# Redesigning a minibinder against an RNA polymerase alpha subunit

The starting design is a 77-residue helical minibinder that lays its first two helices against part of the DNA-directed RNA polymerase alpha subunit from Nonomuraea. All structures and binding effects described here are computed, not measured.

Target sequence: MSTLAELVAATGLPASHPIRQLPSVTWHIANPLDRVGIRTLGDLADHCDDEMLRYTGFGPGRLTKLKEALATLGGGA

Starting binder: MSDEDAERKVAEDLRQIRALPPDQSLEELEDIEDFLEYLLRDVRRMRGPRREELIREIERLLRMIRARIRAARRRMQ

Structure prediction before any mutation:
């Protein structure tokens, strides 16, 4: 699976883009991230998988869903 | 983040789960089940004053969500 930095870069969206505005990112994905200051694509790009998996309520399933949401955006024209 | 702060944030998430509309998709219910499972794992590791209360609430909500998942799966057959 690609890193968050790679997936964010592939979206072509600005670093200031809010995570909550991404398609397919639900409140139960965004809320745990918001609590630790991860609110934008730029914030996401600064984190590795192991850091993400240590946050309360944030397991491999949520990380996979987040990466899939980013990959869908980067895969478009 | 202190355990007390983390417990407060978990309680906020549980309130949102209690308030879920009845017409949730199977995918969303499965995502919420996963979220509750990881919240339970994390709360069990905490030493805050609400630990036992939150474990009981998470376990109750897991039972409710799993029942909704079973019902949704039956409708797809």

On helix 1, Lys9 and Asp13 meet the target's Arg35, while Gln16 and Ile17 lean on its Trp27. On helix 2, Phe35 nestles among target Trp27, His28, Pro32, Gly57 and Arg62. The binder's Glu28, Asp31 and Asp34 pair with target His28, Lys65 and Arg62, respectively, and its Tyr38, Leu39 and Asp42 cover the target loop around Gly57. Each mutant is built on, and compared with, the best design so far: the template.

## K9F

The predicted outcome of K9F is better engagement of the target. Like the lysine, Phe9 lies against target Arg35 and keeps a backbone hydrogen bond with it. The gain plausibly comes from replacing a positive charge beside the arginine with a flat, neutral ring. Phe9 enters the template.

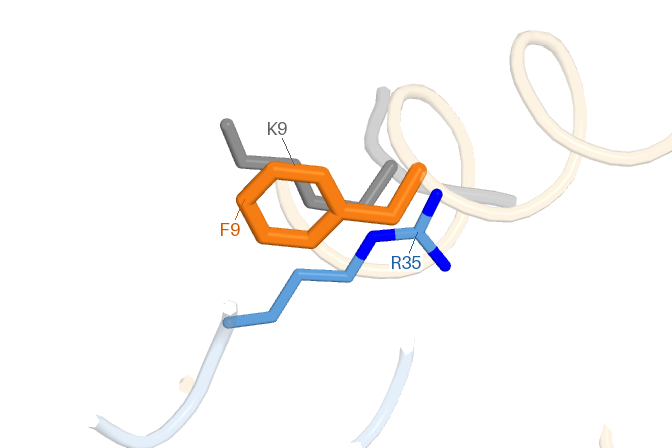
K9F beside target Arg35, with the old side chain gray, the new one orange and the target blue. Throughout, dashed lines are the polar contacts of just the one model drawn; the description keeps to bonds found in a majority of the models.

## I17V/D34E

I17V/D34E is likely a setback. Val17 still reaches target Trp27, but Glu34 only grazes target Gly61 and Arg62, losing the aspartate's salt bridge to that arginine. Either the smaller hydrophobic side chain or the longer acid could be responsible.

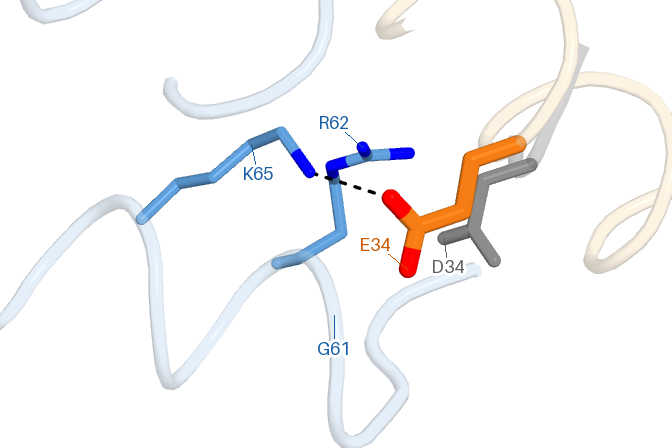
D34E near target Gly61, Arg62 and Lys65.

## E27R/E28I

With E27R/E28I, predicted binding heads sharply downward. In the template, Glu27 pairs with target Lys65 and Glu28 hydrogen-bonds to target His28. The mutant cannot be placed reliably, but removing both acids and adding a base probably suits this positive surface poorly.

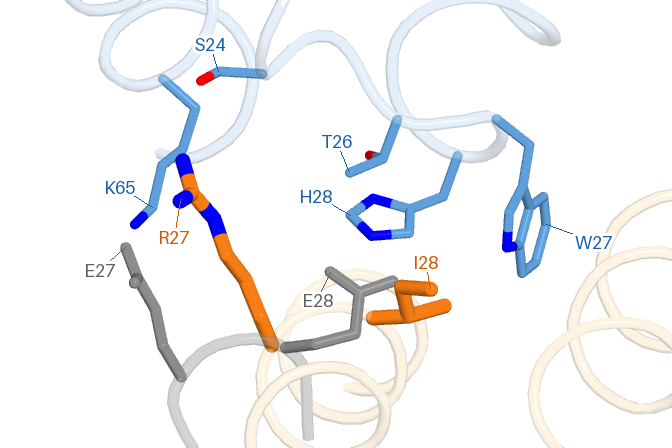
E27R/E28I laid onto the template's pose, near target Trp27, His28 and Lys65.

## D42Y

For D42Y, the computed consequence is that binding worsens. Asp42 hydrogen-bonds to the backbone of target Gly57, whereas tyrosine finds no lasting partner. Despite some new packing elsewhere, the binder also loses hydrogen bonds to target His28 and Arg62, suggesting that the short acid helps seat helix 2.

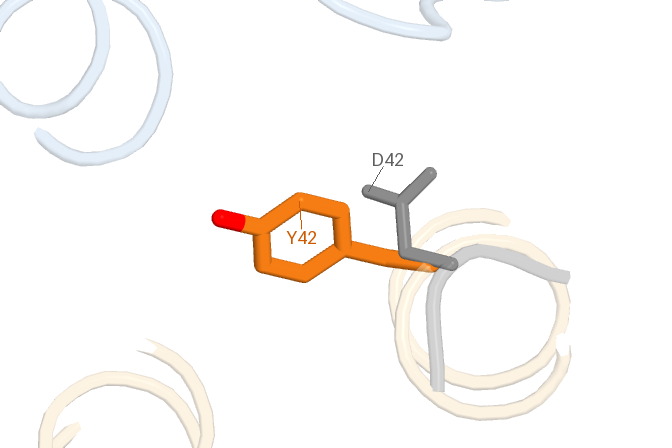
D42Y, with the old binder laid onto the new pose and no target residue close enough to draw.

## E28T/D34W

The expected outcome of E28T/D34W is a large loss. The swaps remove the acids that engage target His28 and Arg62, and no dependable pose emerges. Lost charge and the bulk of tryptophan are both reasonable suspects.

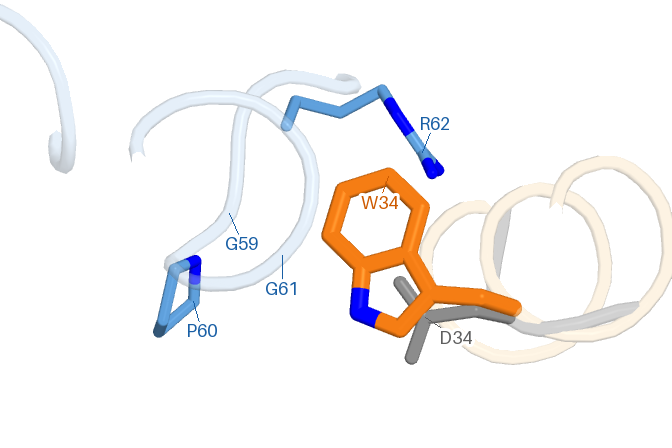
D34W laid onto the template's pose, beside target Gly59, Pro60, Gly61 and Arg62.

## D31E/F35L

D31E/F35L is likely a severe setback. In the template, Asp31 ties together target Arg62 and Lys65, and Phe35 fills the neighbouring hollow. The mutant's placement is uncertain, so I can only infer that these conservative swaps disturb a site that needs a particular length or shape.

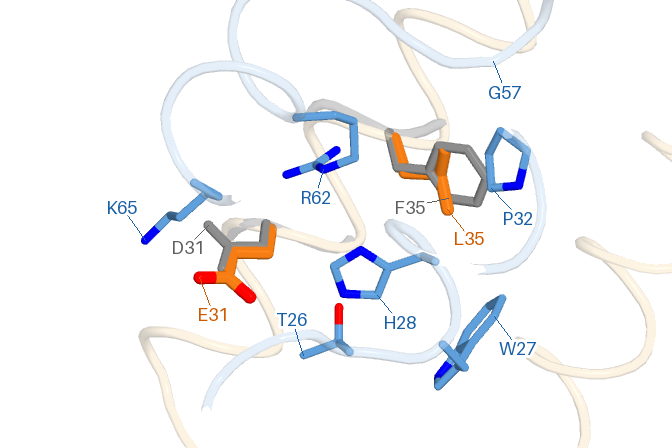
D31E/F35L laid onto the template's pose, among target Trp27, His28, Arg62 and Lys65.

## F9W/E27M

For F9W/E27M, the predicted direction is steeply down. Trp9 keeps the phenylalanine's contacts with target Arg35, but Met27 gives up the salt bridge to target Lys65. The binder's Glu28 also loses its bond to target His28, and its Phe35 leaves target Gly57. Either swap might have unsettled helix 2.

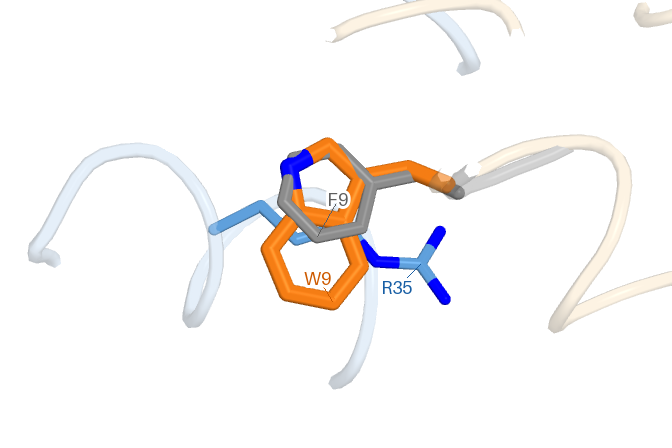
F9W against target Arg35.

## I17S/L20M

Under I17S/L20M, modelled binding worsens greatly. Ile17 rests on target Trp27, which the small, polar serine hardly reaches. Met20, like the leucine before it, only brushes that ring. Helix 2 also sheds contacts with target His28 and Gly57, so hydrophobic cover on the tryptophan may steady the wider interface.

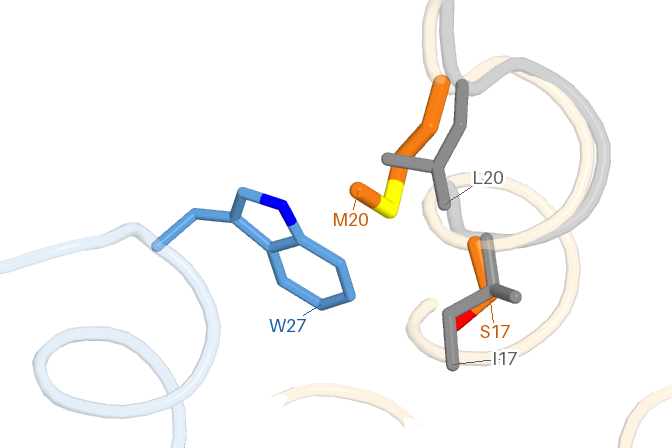
I17S/L20M beside target Trp27.

## F35M

The computed outcome of F35M is a large loss of engagement. Phe35 touches target Trp27, His28, Pro32, Gly57 and Arg62, and with methionine there is no convincing docked arrangement. This swap isolates the position: a flexible hydrophobic chain apparently cannot stand in for the rigid ring.

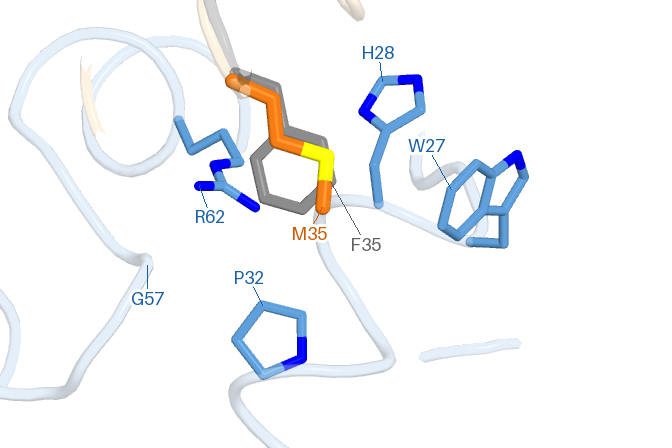
F35M among target Trp27, His28, Pro32, Gly57 and Arg62.

## D34E/Y38D

D34E/Y38D is likely an improvement. Glu34 now bridges to both Arg62 and Lys65 of the target, while the binder's Glu27 releases that lysine. Asp38 exchanges the tyrosine's packing along the target loop for a hydrogen bond to the backbone of Gly59 within it. D34E made poor contacts alongside I17V, so its value seems to depend on context. Both swaps join the template.

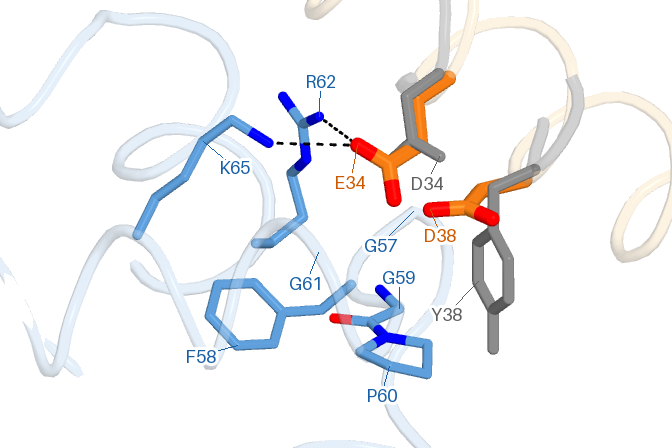
D34E/Y38D along target Gly57 through Arg62, with Lys65.

## L20A/E34R

L20A/E34R sends predicted binding far downward. Ala20 loses only a glancing touch on target Trp27, but Arg34 replaces the bridges to target Arg62 and Lys65 with a positive charge close to the lysine. Repulsion is the natural explanation, although the alanine may contribute.

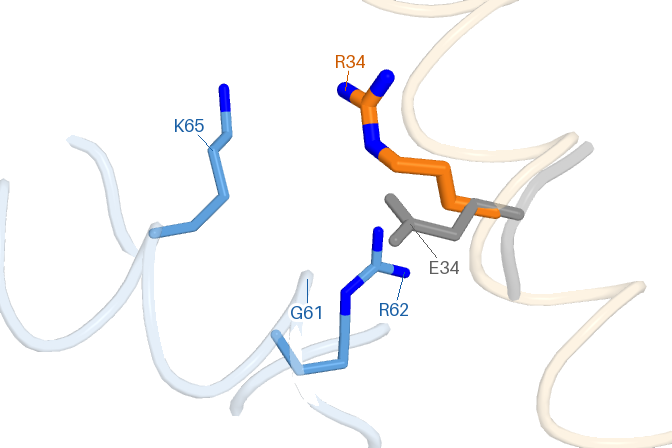
E34R near target Gly61, Arg62 and Lys65.

## F35R

With F35R, computed binding becomes much worse. The ring seated among target Trp27, His28, Gly57 and Arg62 is gone, and the binder finds no trustworthy pose. Arginine presumably fits badly and brings unwelcome charge to a basic patch.

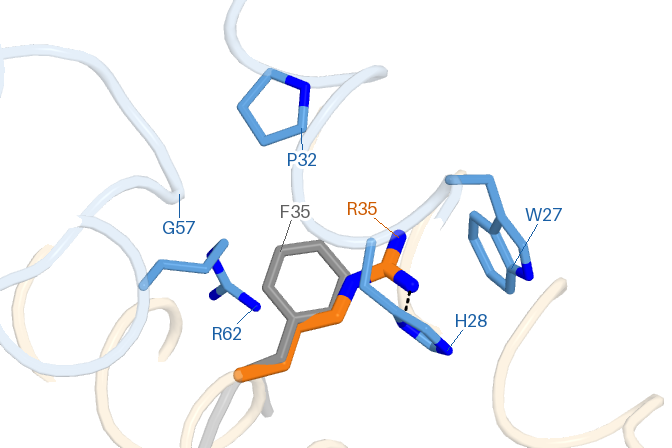
F35R among target Trp27, His28, Pro32, Gly57 and Arg62.

## E7M/Q24E

The predicted outcome of E7M/Q24E is an improvement. Neither position holds a contact with the target, before or after. The binder's Glu34 gains a hydrogen bond to the backbone of target Gly61, but the contacts do not explain how either swap helps. Both are carried forward.

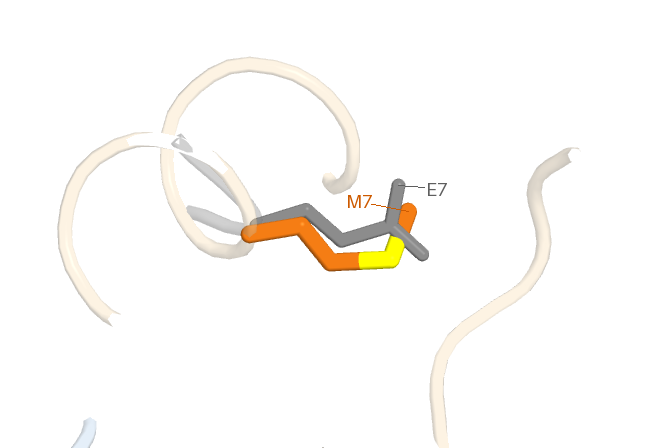
E7M, with no target residue close enough to draw.

## E34N

E34N is likely a wash. Asn34 hydrogen-bonds to target Arg62 in place of the glutamate's links to target Gly61, Arg62 and Lys65. The binder's Glu27 picks up the lysine again, which may compensate, so a charge at position 34 appears dispensable here. The template keeps Glu34.

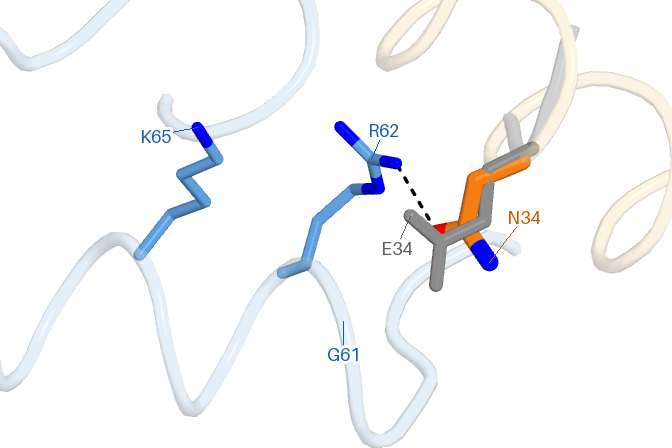
E34N near target Gly61, Arg62 and Lys65.

## E12K/F35L

For E12K/F35L, the modelled direction is strongly downward. Lys12 abandons the glutamate's salt bridge to target Arg35. Leu35 touches the same residues as phenylalanine, yet the binder's Glu34 loses its bridges to target Arg62 and Lys65. Charge reversal and a less well filled hollow could both matter.

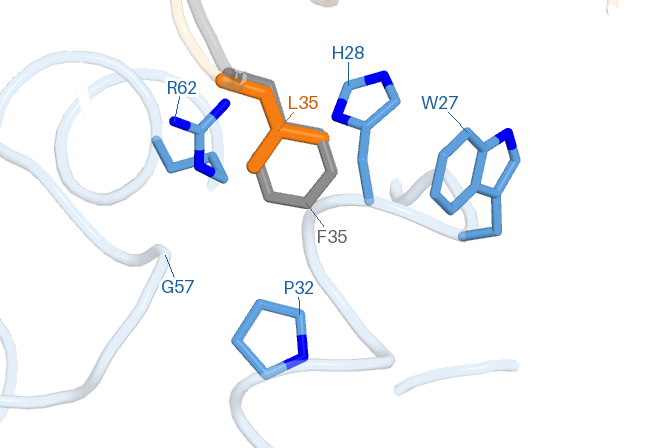
F35L among target Trp27, His28, Pro32, Gly57 and Arg62.

## E12Y/F35W

E12Y/F35W is expected to weaken binding considerably. Tyr12 only skims target Arg35, without the old salt bridge. Trp35 adds contact with target Pro32 and a hydrogen bond to the backbone of target Gly57, but the binder's Asp13, Ile17 and Ile32 all come off target Trp27. The larger ring may wedge the surfaces apart.

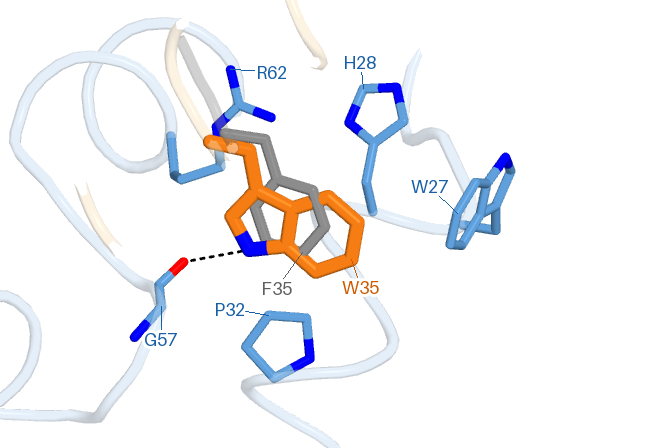
F35W among target Trp27, His28, Pro32, Gly57 and Arg62.

## E12W/L39M

The computed outcome of E12W/L39M is a heavy loss. Trp12 trades the salt bridge for faint contact with target Asn31 and Arg35, and Met39 loses the leucine's marginal touch on target Gly57. The binder's Met1 also leaves that arginine, and its Glu34 loses the bond to target Gly61. Bulk at position 12 may be the trouble, though the swaps cannot be separated.

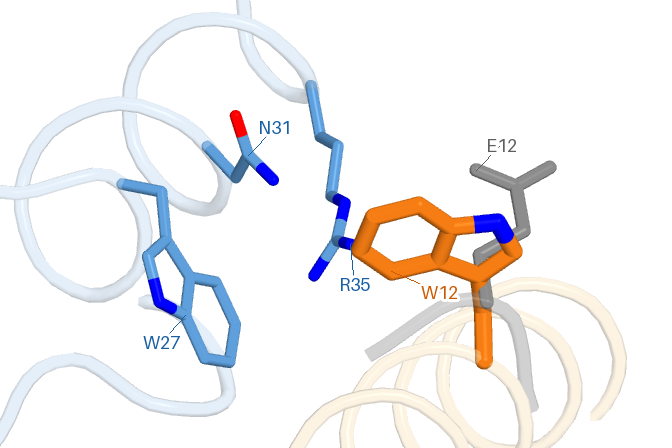
E12W near target Trp27, Asn31 and Arg35.

## E12Q/D13E

E12Q/D13E likely makes little difference. Both positions surrender their salt bridges to target Arg35, and Glu13 moves off target Trp27 to hydrogen-bond with nearby Asn31. Meanwhile the binder's Phe9 spreads onto target Asn31, Pro32 and Thr56. Those bridges therefore seem replaceable when other contacts form. The template is unchanged.

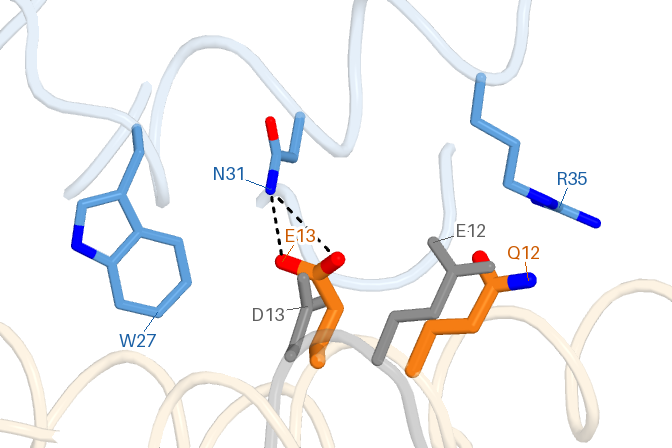
E12Q/D13E near target Trp27, Asn31 and Arg35.

## I32Y

With I32Y, predicted binding drops steeply. Tyr32 keeps the isoleucine's packing against target Trp27 and His28 and even hydrogen-bonds to the tryptophan. However, the binder's Glu28 and Asp31 lose their hydrogen bonds to target His28 and Arg62, respectively, as though the bigger side chain had displaced its neighbours.

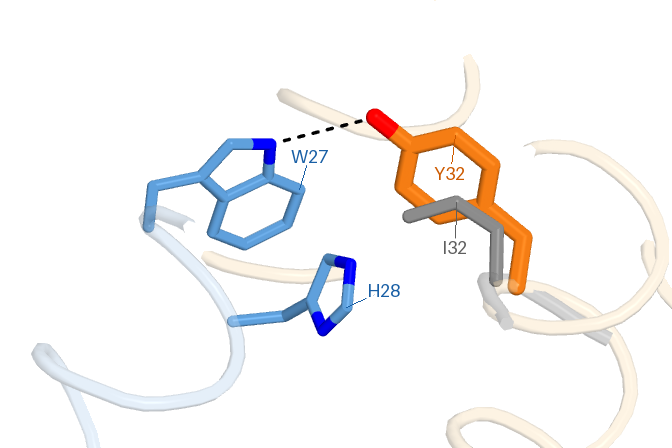
I32Y against target Trp27 and His28.

## The resulting design and the target's preferences

The best design carries E7M/K9F/Q24E/D34E/Y38D. It is predicted to bind far better than the start, with a confidently modelled interface.

Final binder: MSDEDAMRFVAEDLRQIRALPPDESLEELEDIEEFLEDLLRDVRRMRGPRREELIREIERLLRMIRARIRAARRRMQ

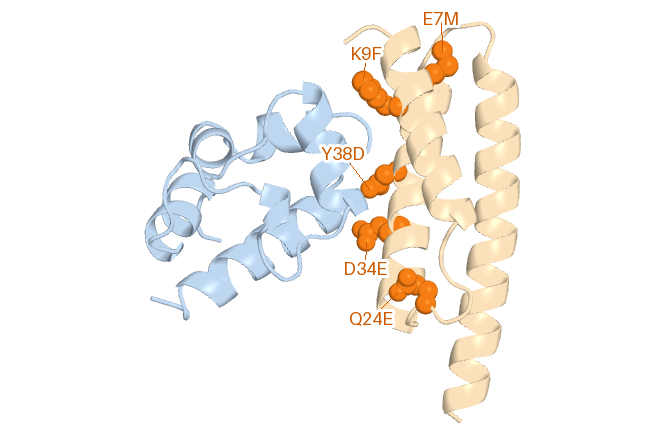
The final complex, with the target pale blue, the binder pale orange and the side chains changed from the start as orange spheres.

The predictions favor a closely fitted hydrophobic centre on target Trp27 and His28. Binder position 35 wants phenylalanine: methionine and arginine fare badly alone, as do leucine and tryptophan in combinations. Isoleucine at binder positions 17 and 32 completes the cover on the target's tryptophan, with Gln16 alongside.

Around that centre, they favor acidic or polar groups on helix 2. Binder Glu28, Asp31 and Glu34 engage target His28, Arg62 and Lys65, with asparagine about as good at 34, and binder Asp42 holds the backbone of target Gly57. Binder Asp38 is supported only together with Glu34, and its hydrogen bond is not among the final contacts. Facing target Arg35, helix 1 does best with phenylalanine at 9 and acids or modest polar groups at 12 and 13.

The models argue against positive charge beside the target's basic residues, stripping several acids from helix 2, and larger rings at binder positions 12, 32, 35 and 42, even where such a ring gains a hydrogen bond of its own.